Side chains at a nanobody interface with a bacterial polyketide cyclase

The starting design is a nanobody (VHH) set against a bacterial protein of the polyketide cyclase / dehydrase and lipid transport family. All structures and outcomes here are predictions from a structural model, and none has been verified by experiment.

Target sequence: MSCYNSVIVPAAIDDVWNEIRNFHRLDWGRPFITSVKAVGGLPGDCVGAKRVLNGAFEETLLDLDDANYSMQYSIDDGPEPVSQSSVSNYLGQIQLLPVTSDNTTFAQWMSEYTADDPQLVADFCNPIYAALLEALRDHFTAA

Starting binder: DVQLVESGGGLVQPGGSLRLSCAASESILNVLFMAWYRQGPGEQRELVAVITPKDSTKYADSVKGRFTISRDNAKNMVYLLMSNLRPEDTAVYYCNREGREPWGQGTQVTVSS

Structure prediction before any mutation:
């Protein structure tokens, strides 16, 4: 089962990537992301880095590809319906692509998982990813 | 920390209705989600209903078509309208912000003939 969400960010791809590539920094996720706790001591651009978002979503960085503007992570535990007892192998990915005609960025947020109730997980996650992608867009349009 | 106070529970007959309320001590406008959970005797706490940004709502299969979650951001209130109640809906109901501490005391709903 999977989720997919996308947005156009009014900024050049390198500017967007530099804002999002640190796993421990989600300033772009305001007002929805209110805390990011780095766990385990690895820097946010190091595979294996761990974070806890809003005290609830425990995640691990699995891949960071600066050449292709791609970040892959896992949800290791979270609130229902994405707790470790309700989902397994929850993989998320943010991929940026350049929109060359106006020098903007196509941002997409994808996920795959196995779950006891796969549709409930998708119905829970998709609006959240959509809201966070809107926050990313707004981050680059706010003065 | 936000404080959450649930109310509106009680004893009701099968087929009856209740409206649960949740007062939050801080703004709920920009939360990732607000949710109602329930915990029956000897059971784990389970998700019942969730309201996410832009007031998108989702429900556990066991309550679809019978329960409605809503919120009033100006009053920092979350509601659960429960209709056509069944004995298996008997539980302590908890309102929660983003599935994390703190939890309120909950409000007991008992559906019994």

Residues are numbered sequentially along each chain, without an antibody numbering scheme. The binder's CDR1 loop meets target P31, F32, F57, P79 and F124. CDR2 lies along the target helix running from D123 to E134, CDR3 reaches target N54 through A56, and framework residues rest near target E80 and P81. Each trial makes one change to the template, the best design so far.

With L32Y in CDR1, would the binder hold the target more firmly? No, it is predicted to hold far less firmly. The binder's leucine rests against target F32, whereas the tyrosine variant has no reliable pose. A larger ring with a polar hydroxyl may fit poorly on this hydrophobic patch.

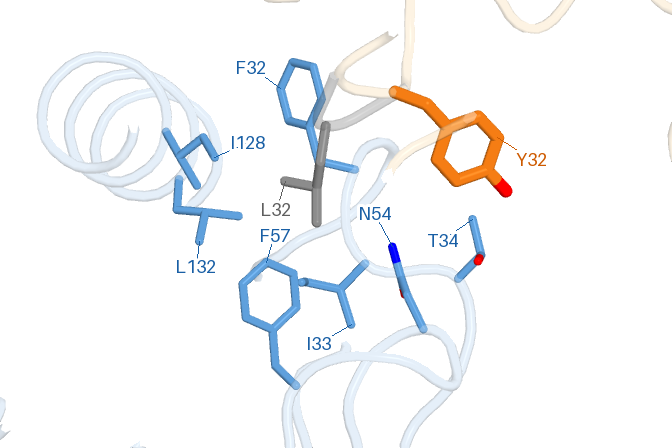
L32Y near target F32, F57 and I128, with the variant laid onto the earlier pose, the old side chain gray, the new one orange and target residues blue. Dashes in these pictures mark polar contacts in a single prediction; some don't hold up in repeat predictions, and the text doesn't count them.

Does Y59R in CDR2 reduce binding? No, predicted binding increases, and this variant becomes the template. Both side chains only graze target L120, so their own contacts do not explain the gain. Elsewhere, binder N30 now meets target F32 and binder T52 meets target F124 and I128, suggesting an indirect effect.

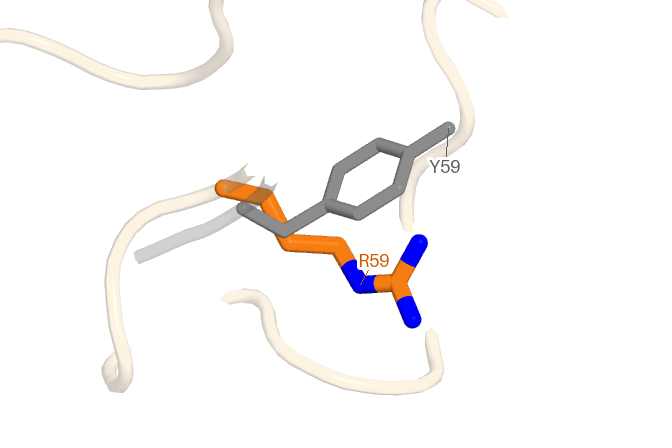
Y59R, with no target residue close enough to be drawn.

How would R100G in CDR3 alter engagement with the target? It weakens engagement in the model. The arginine donates a hydrogen bond to the backbone of target N54 and lies along N54, G55 and A56. Glycine has no side chain to do either job, which probably explains the loss. Binder T52 also parts from target I128.

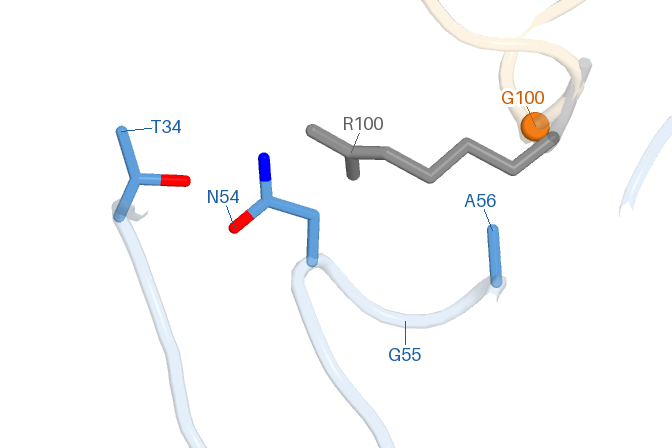
R100G beside target N54, G55 and A56.

How does P53M in CDR2 compare with the template? It probably underperforms by a wide margin. The binder's proline nestles between target F32 and A131, but with methionine the model cannot place the binder with any certainty. The long side chain may need more room than this spot offers.

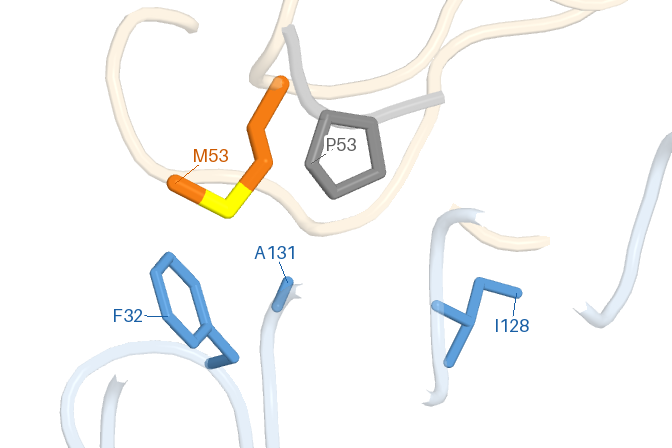
P53M beside target F32, I128 and A131.

Is R100F in CDR3 harmful or helpful? Very harmful, the model suggests. Phenylalanine still touches target N54 and G55, but it loses A56 and its ring cannot donate arginine's hydrogen bond. Binder Y37 gains a hydrogen bond to the backbone of target E80, yet binder N30, L32 and T52 lose contact with target F32, F57 and F124, respectively.

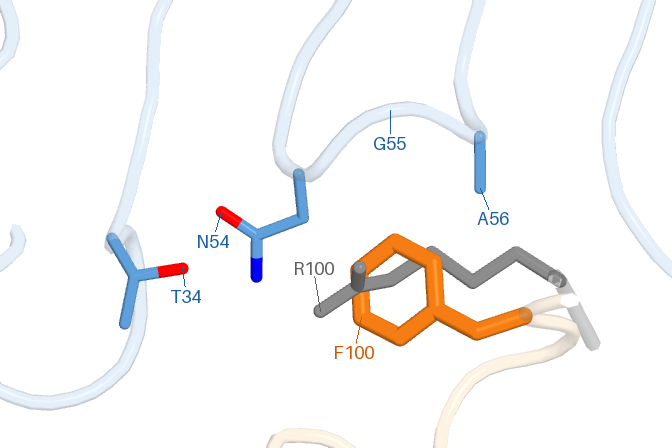
R100F beside target N54, G55 and A56.

Would P53V in CDR2 give a firmer hold? Yes, the predicted hold is firmer, and the change joins R59 in the template. Valine keeps proline's contact with target F32, while binder K54 takes over the contact with target A131. Binder L32, S56 and K58 part from target F57, P127 and D123, so the gain is not simply more contact. A compact hydrophobic residue may fit where methionine cannot, while freeing the backbone from proline's ring.

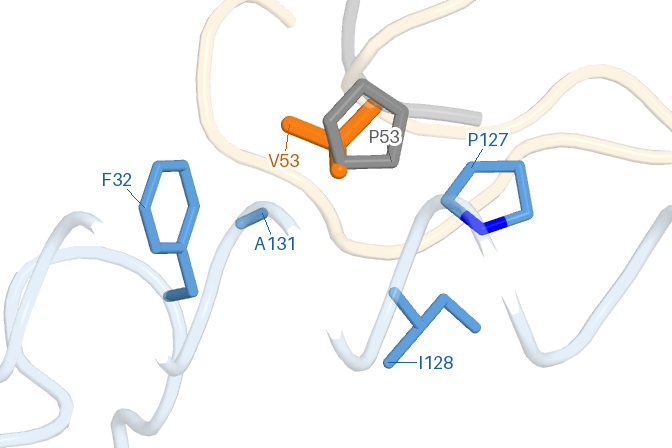
P53V beside target F32, P127, I128 and A131.

Does R100Y in CDR3 reduce binding? Yes, predicted binding falls sharply. Arginine hydrogen-bonds to the backbone of target N54 and touches G55, while the tyrosine variant finds no dependable pose. Tyrosine can donate a hydrogen bond, but its rigid ring probably cannot follow this loop as arginine's flexible chain does.

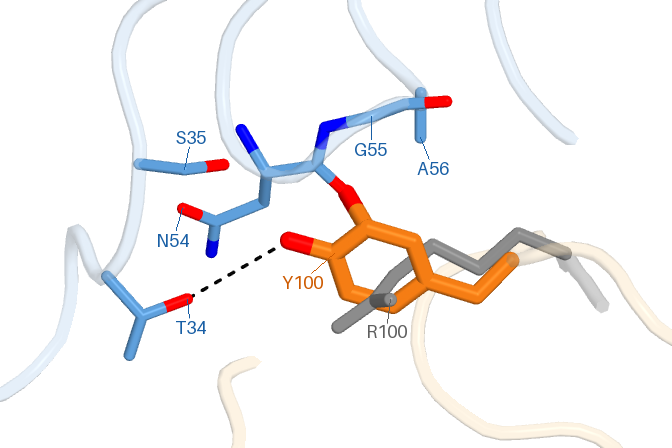
R100Y beside target T34, N54, G55 and A56.

What would F33M in CDR1 do to engagement? It is predicted to weaken it greatly. The binder's phenylalanine sits among target F57, P79 and F124, and with methionine the binder's placement becomes uncertain. Methionine is also hydrophobic, so the loss suggests that the ring's broad, flat shape matters.

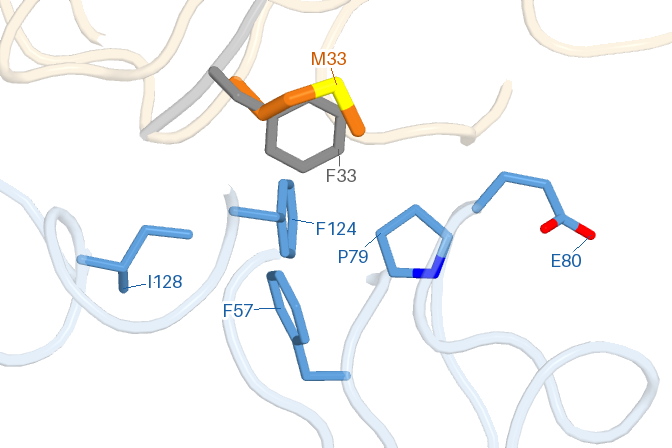
F33M among target F57, P79 and F124.

How does G99I in CDR3 measure up to the template? It probably falls far short. The binder's glycine only brushes target P79, and the isoleucine variant yields no trustworthy pose. A bulky, branched side chain may crowd the target loop or distort CDR3, whose neighboring residues hydrogen-bond to target N54.

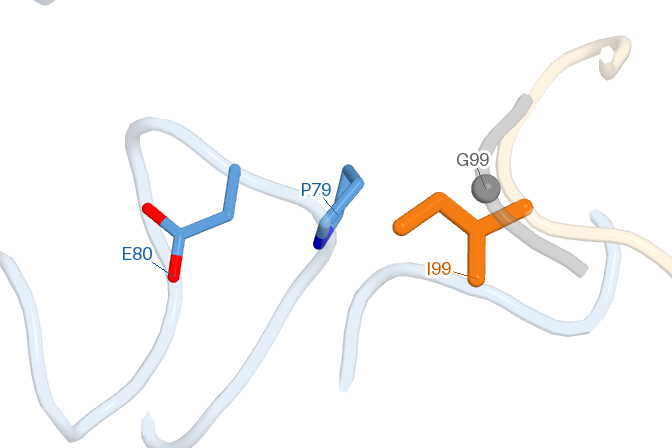
G99I near target P79 and E80.

Is R59Y, which restores the original CDR2 tyrosine, harmful or helpful? Very harmful in this template, according to the model. The arginine has no lasting target contact, and the tyrosine just skims target L120. Binder K58 regains target D123 while binder T52 loses target F124, but these small shifts do not explain so large a drop.

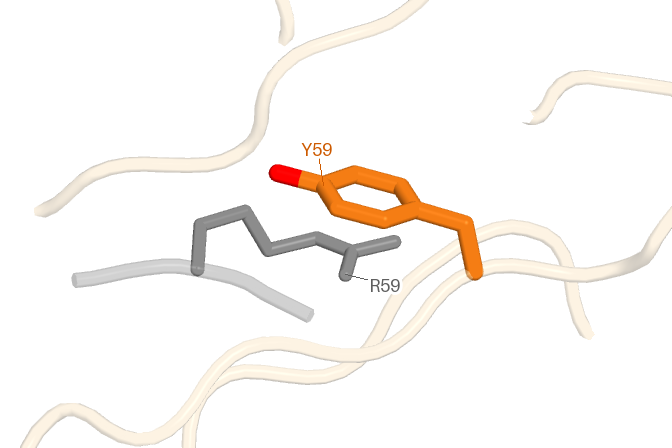
R59Y, with the old binder laid onto the new pose and no target residue close enough to be drawn.

With F33I in CDR1, would the binder grip more firmly? No, its predicted grip is far weaker. Phenylalanine's contacts with target F57, P79 and F124 give way to an uncertain pose. Isoleucine is shorter and branches near the backbone, so it probably cannot span the same surface.

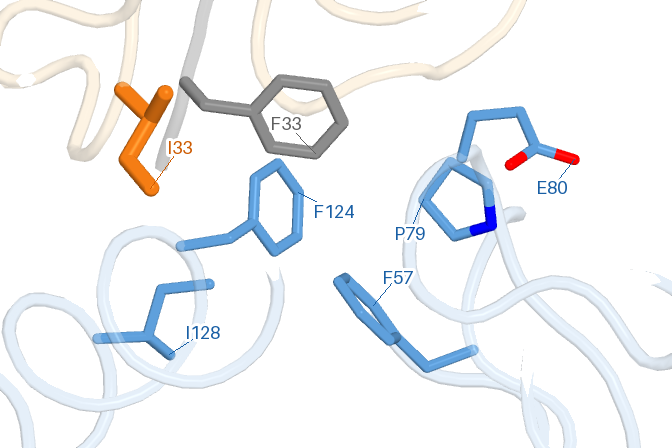
F33I among target F57, P79 and F124.

Does T52S in CDR2 reduce binding? Yes, the model predicts a large reduction. The binder's threonine touches target F124, whereas serine, lacking its methyl group, touches target P127 instead. Binder L32 picks up target I128 and binder K58 forms a salt bridge with target D123, without rescuing the design. The methyl may help seat the loop against the helix.

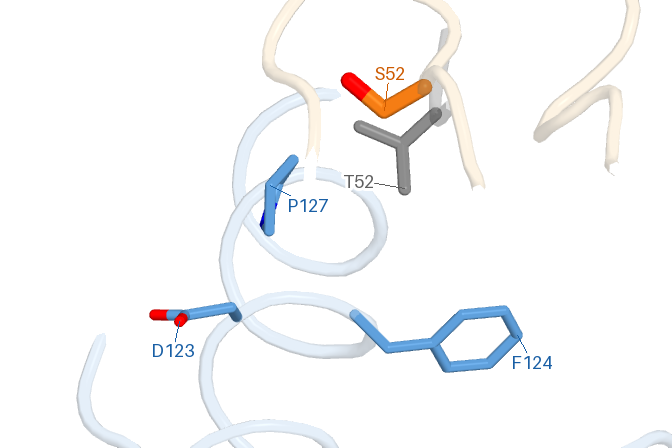
T52S beside target D123, F124 and P127.

How would K58I in CDR2 affect engagement? It greatly strengthens predicted engagement, and the variant becomes the template. The lysine makes no consistent target contact here, while isoleucine settles against target L120, D123 and F124. Binder L32 also gains target I128, though binder T52 loses target F124. A branched hydrocarbon probably covers the helix's exposed leucine and phenylalanine better than a mobile, charged chain.

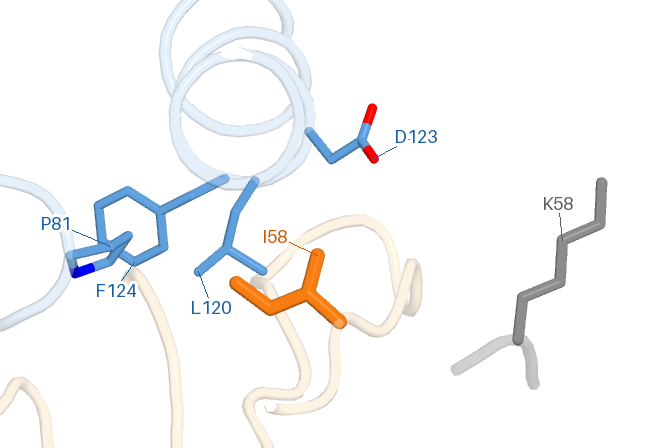
K58I near target L120, D123 and F124, with the old binder laid onto the new pose.

How does R59Y compare with the template now that binder I58 is present? It probably matches it, and R59 stays. Either residue makes only glancing contact with target L120. The same change was very costly before K58I, so the isoleucine may anchor CDR2 well enough to make its neighbor less important.

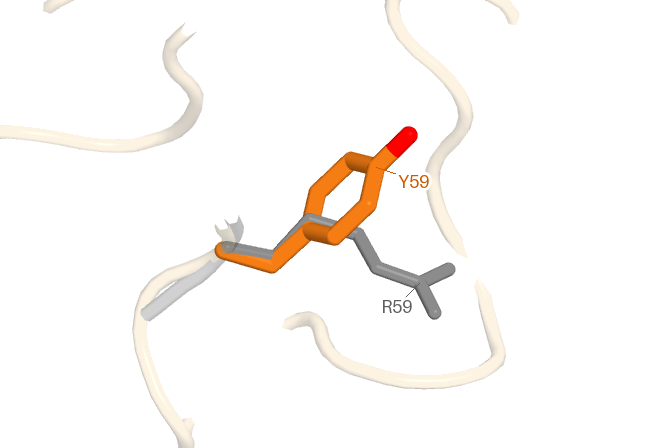
R59Y beside no drawn target residue, as none is close enough.

Is E98I in CDR3 harmful or helpful? Harmful, by the model's estimate. The binder's glutamate hydrogen-bonds to target N54, while isoleucine merely grazes target N54, A56 and P79. Binder R100 also leaves target N54 and G55, forming salt bridges with target E58 and D77 instead. These apparently do not make up for the lost hydrogen bonds to N54.

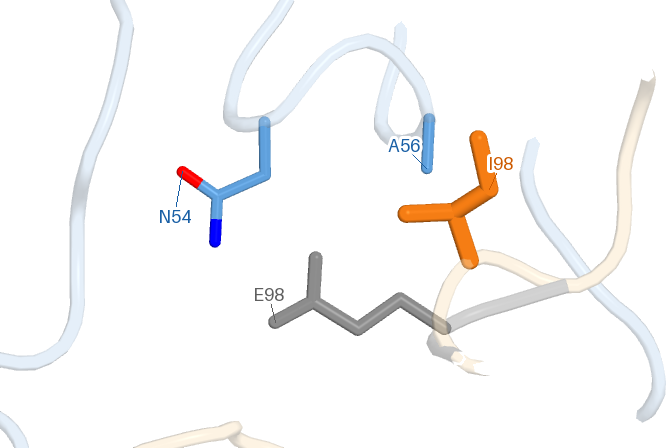
E98I beside target N54 and A56.

Would G99S in CDR3 tighten the binder's hold? No, the predicted hold is about as firm as before, and glycine stays. Serine turns a faint contact with target P79 into a fuller one, and binder I58 gains target P81, but binder K54 loses target A131 and binder R100 loses target G55. There seems to be room for a small side chain here, though not for isoleucine.

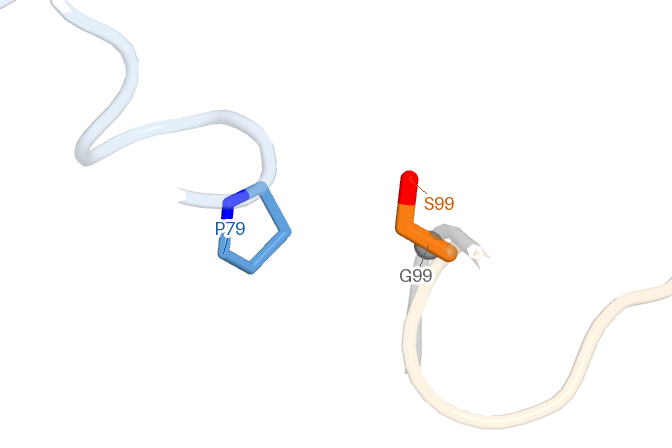
G99S beside target P79.

Does F33L in CDR1 reduce binding? Yes, predicted binding drops steeply. In this template the phenylalanine bridges target P79 and F124. Leucine keeps F124 and reaches target I128 but gives up P79, and binder K54 loses target P127. Like methionine and isoleucine, it seems unable to replace the aromatic ring.

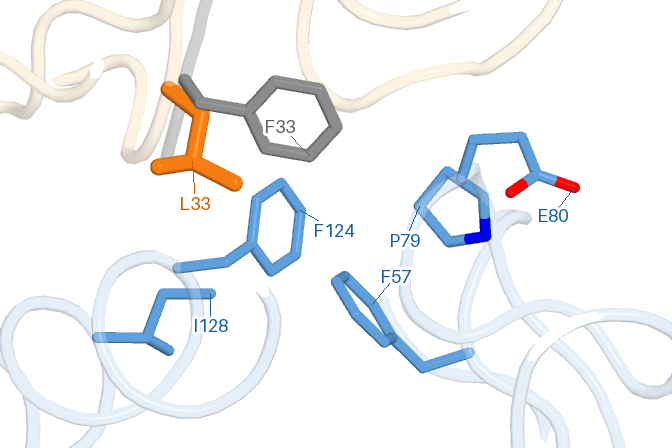
F33L among target F57, P79, F124 and I128.

The best design overall carries P53V, K58I and Y59R. It is predicted to be far better than the starting binder, and the model is confident of its interface.

Final binder: DVQLVESGGGLVQPGGSLRLSCAASESILNVLFMAWYRQGPGEQRELVAVITVKDSTIRADSVKGRFTISRDNAKNMVYLLMSNLRPEDTAVYYCNREGREPWGQGTQVTVSS

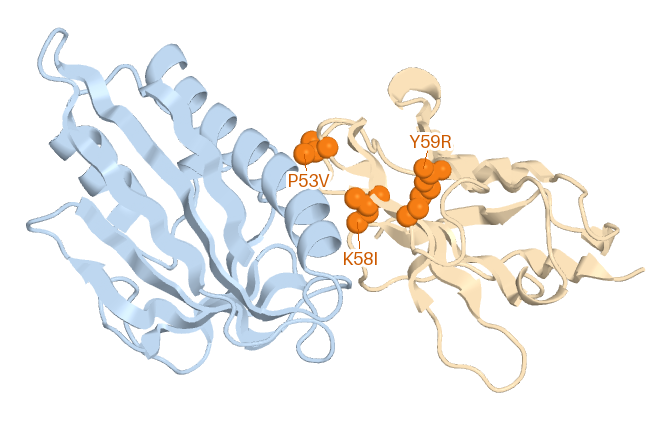
The final complex, with the target pale blue, the binder pale orange and the side chains that differ from the start as orange spheres.

Against this target, the predictions favor well-fitted hydrophobic side chains around target F32 and F124. That means the aromatic binder F33 between target P79 and F124, and isoleucine at binder position 58 against target L120, D123 and F124. It also means binder L32 against target F32 and I128, a compact valine at binder position 53 beside target F32, and threonine rather than serine at binder position 52.

Around target N54, the predictions favor polar partners: binder E98 and R100 supply hydrogen bonds, with a small glycine or serine between them. Binder K54 forms a salt bridge with target E134, although no trial tests its worth. Arginine at binder position 59 is favored before I58 is present, and tyrosine does about as well afterward.

The changes to avoid in the binder, on these predictions, are added bulk at positions 32, 53 and 99, an aliphatic replacement for F33, a hydrophobic replacement for E98, and glycine or an aromatic ring in place of R100.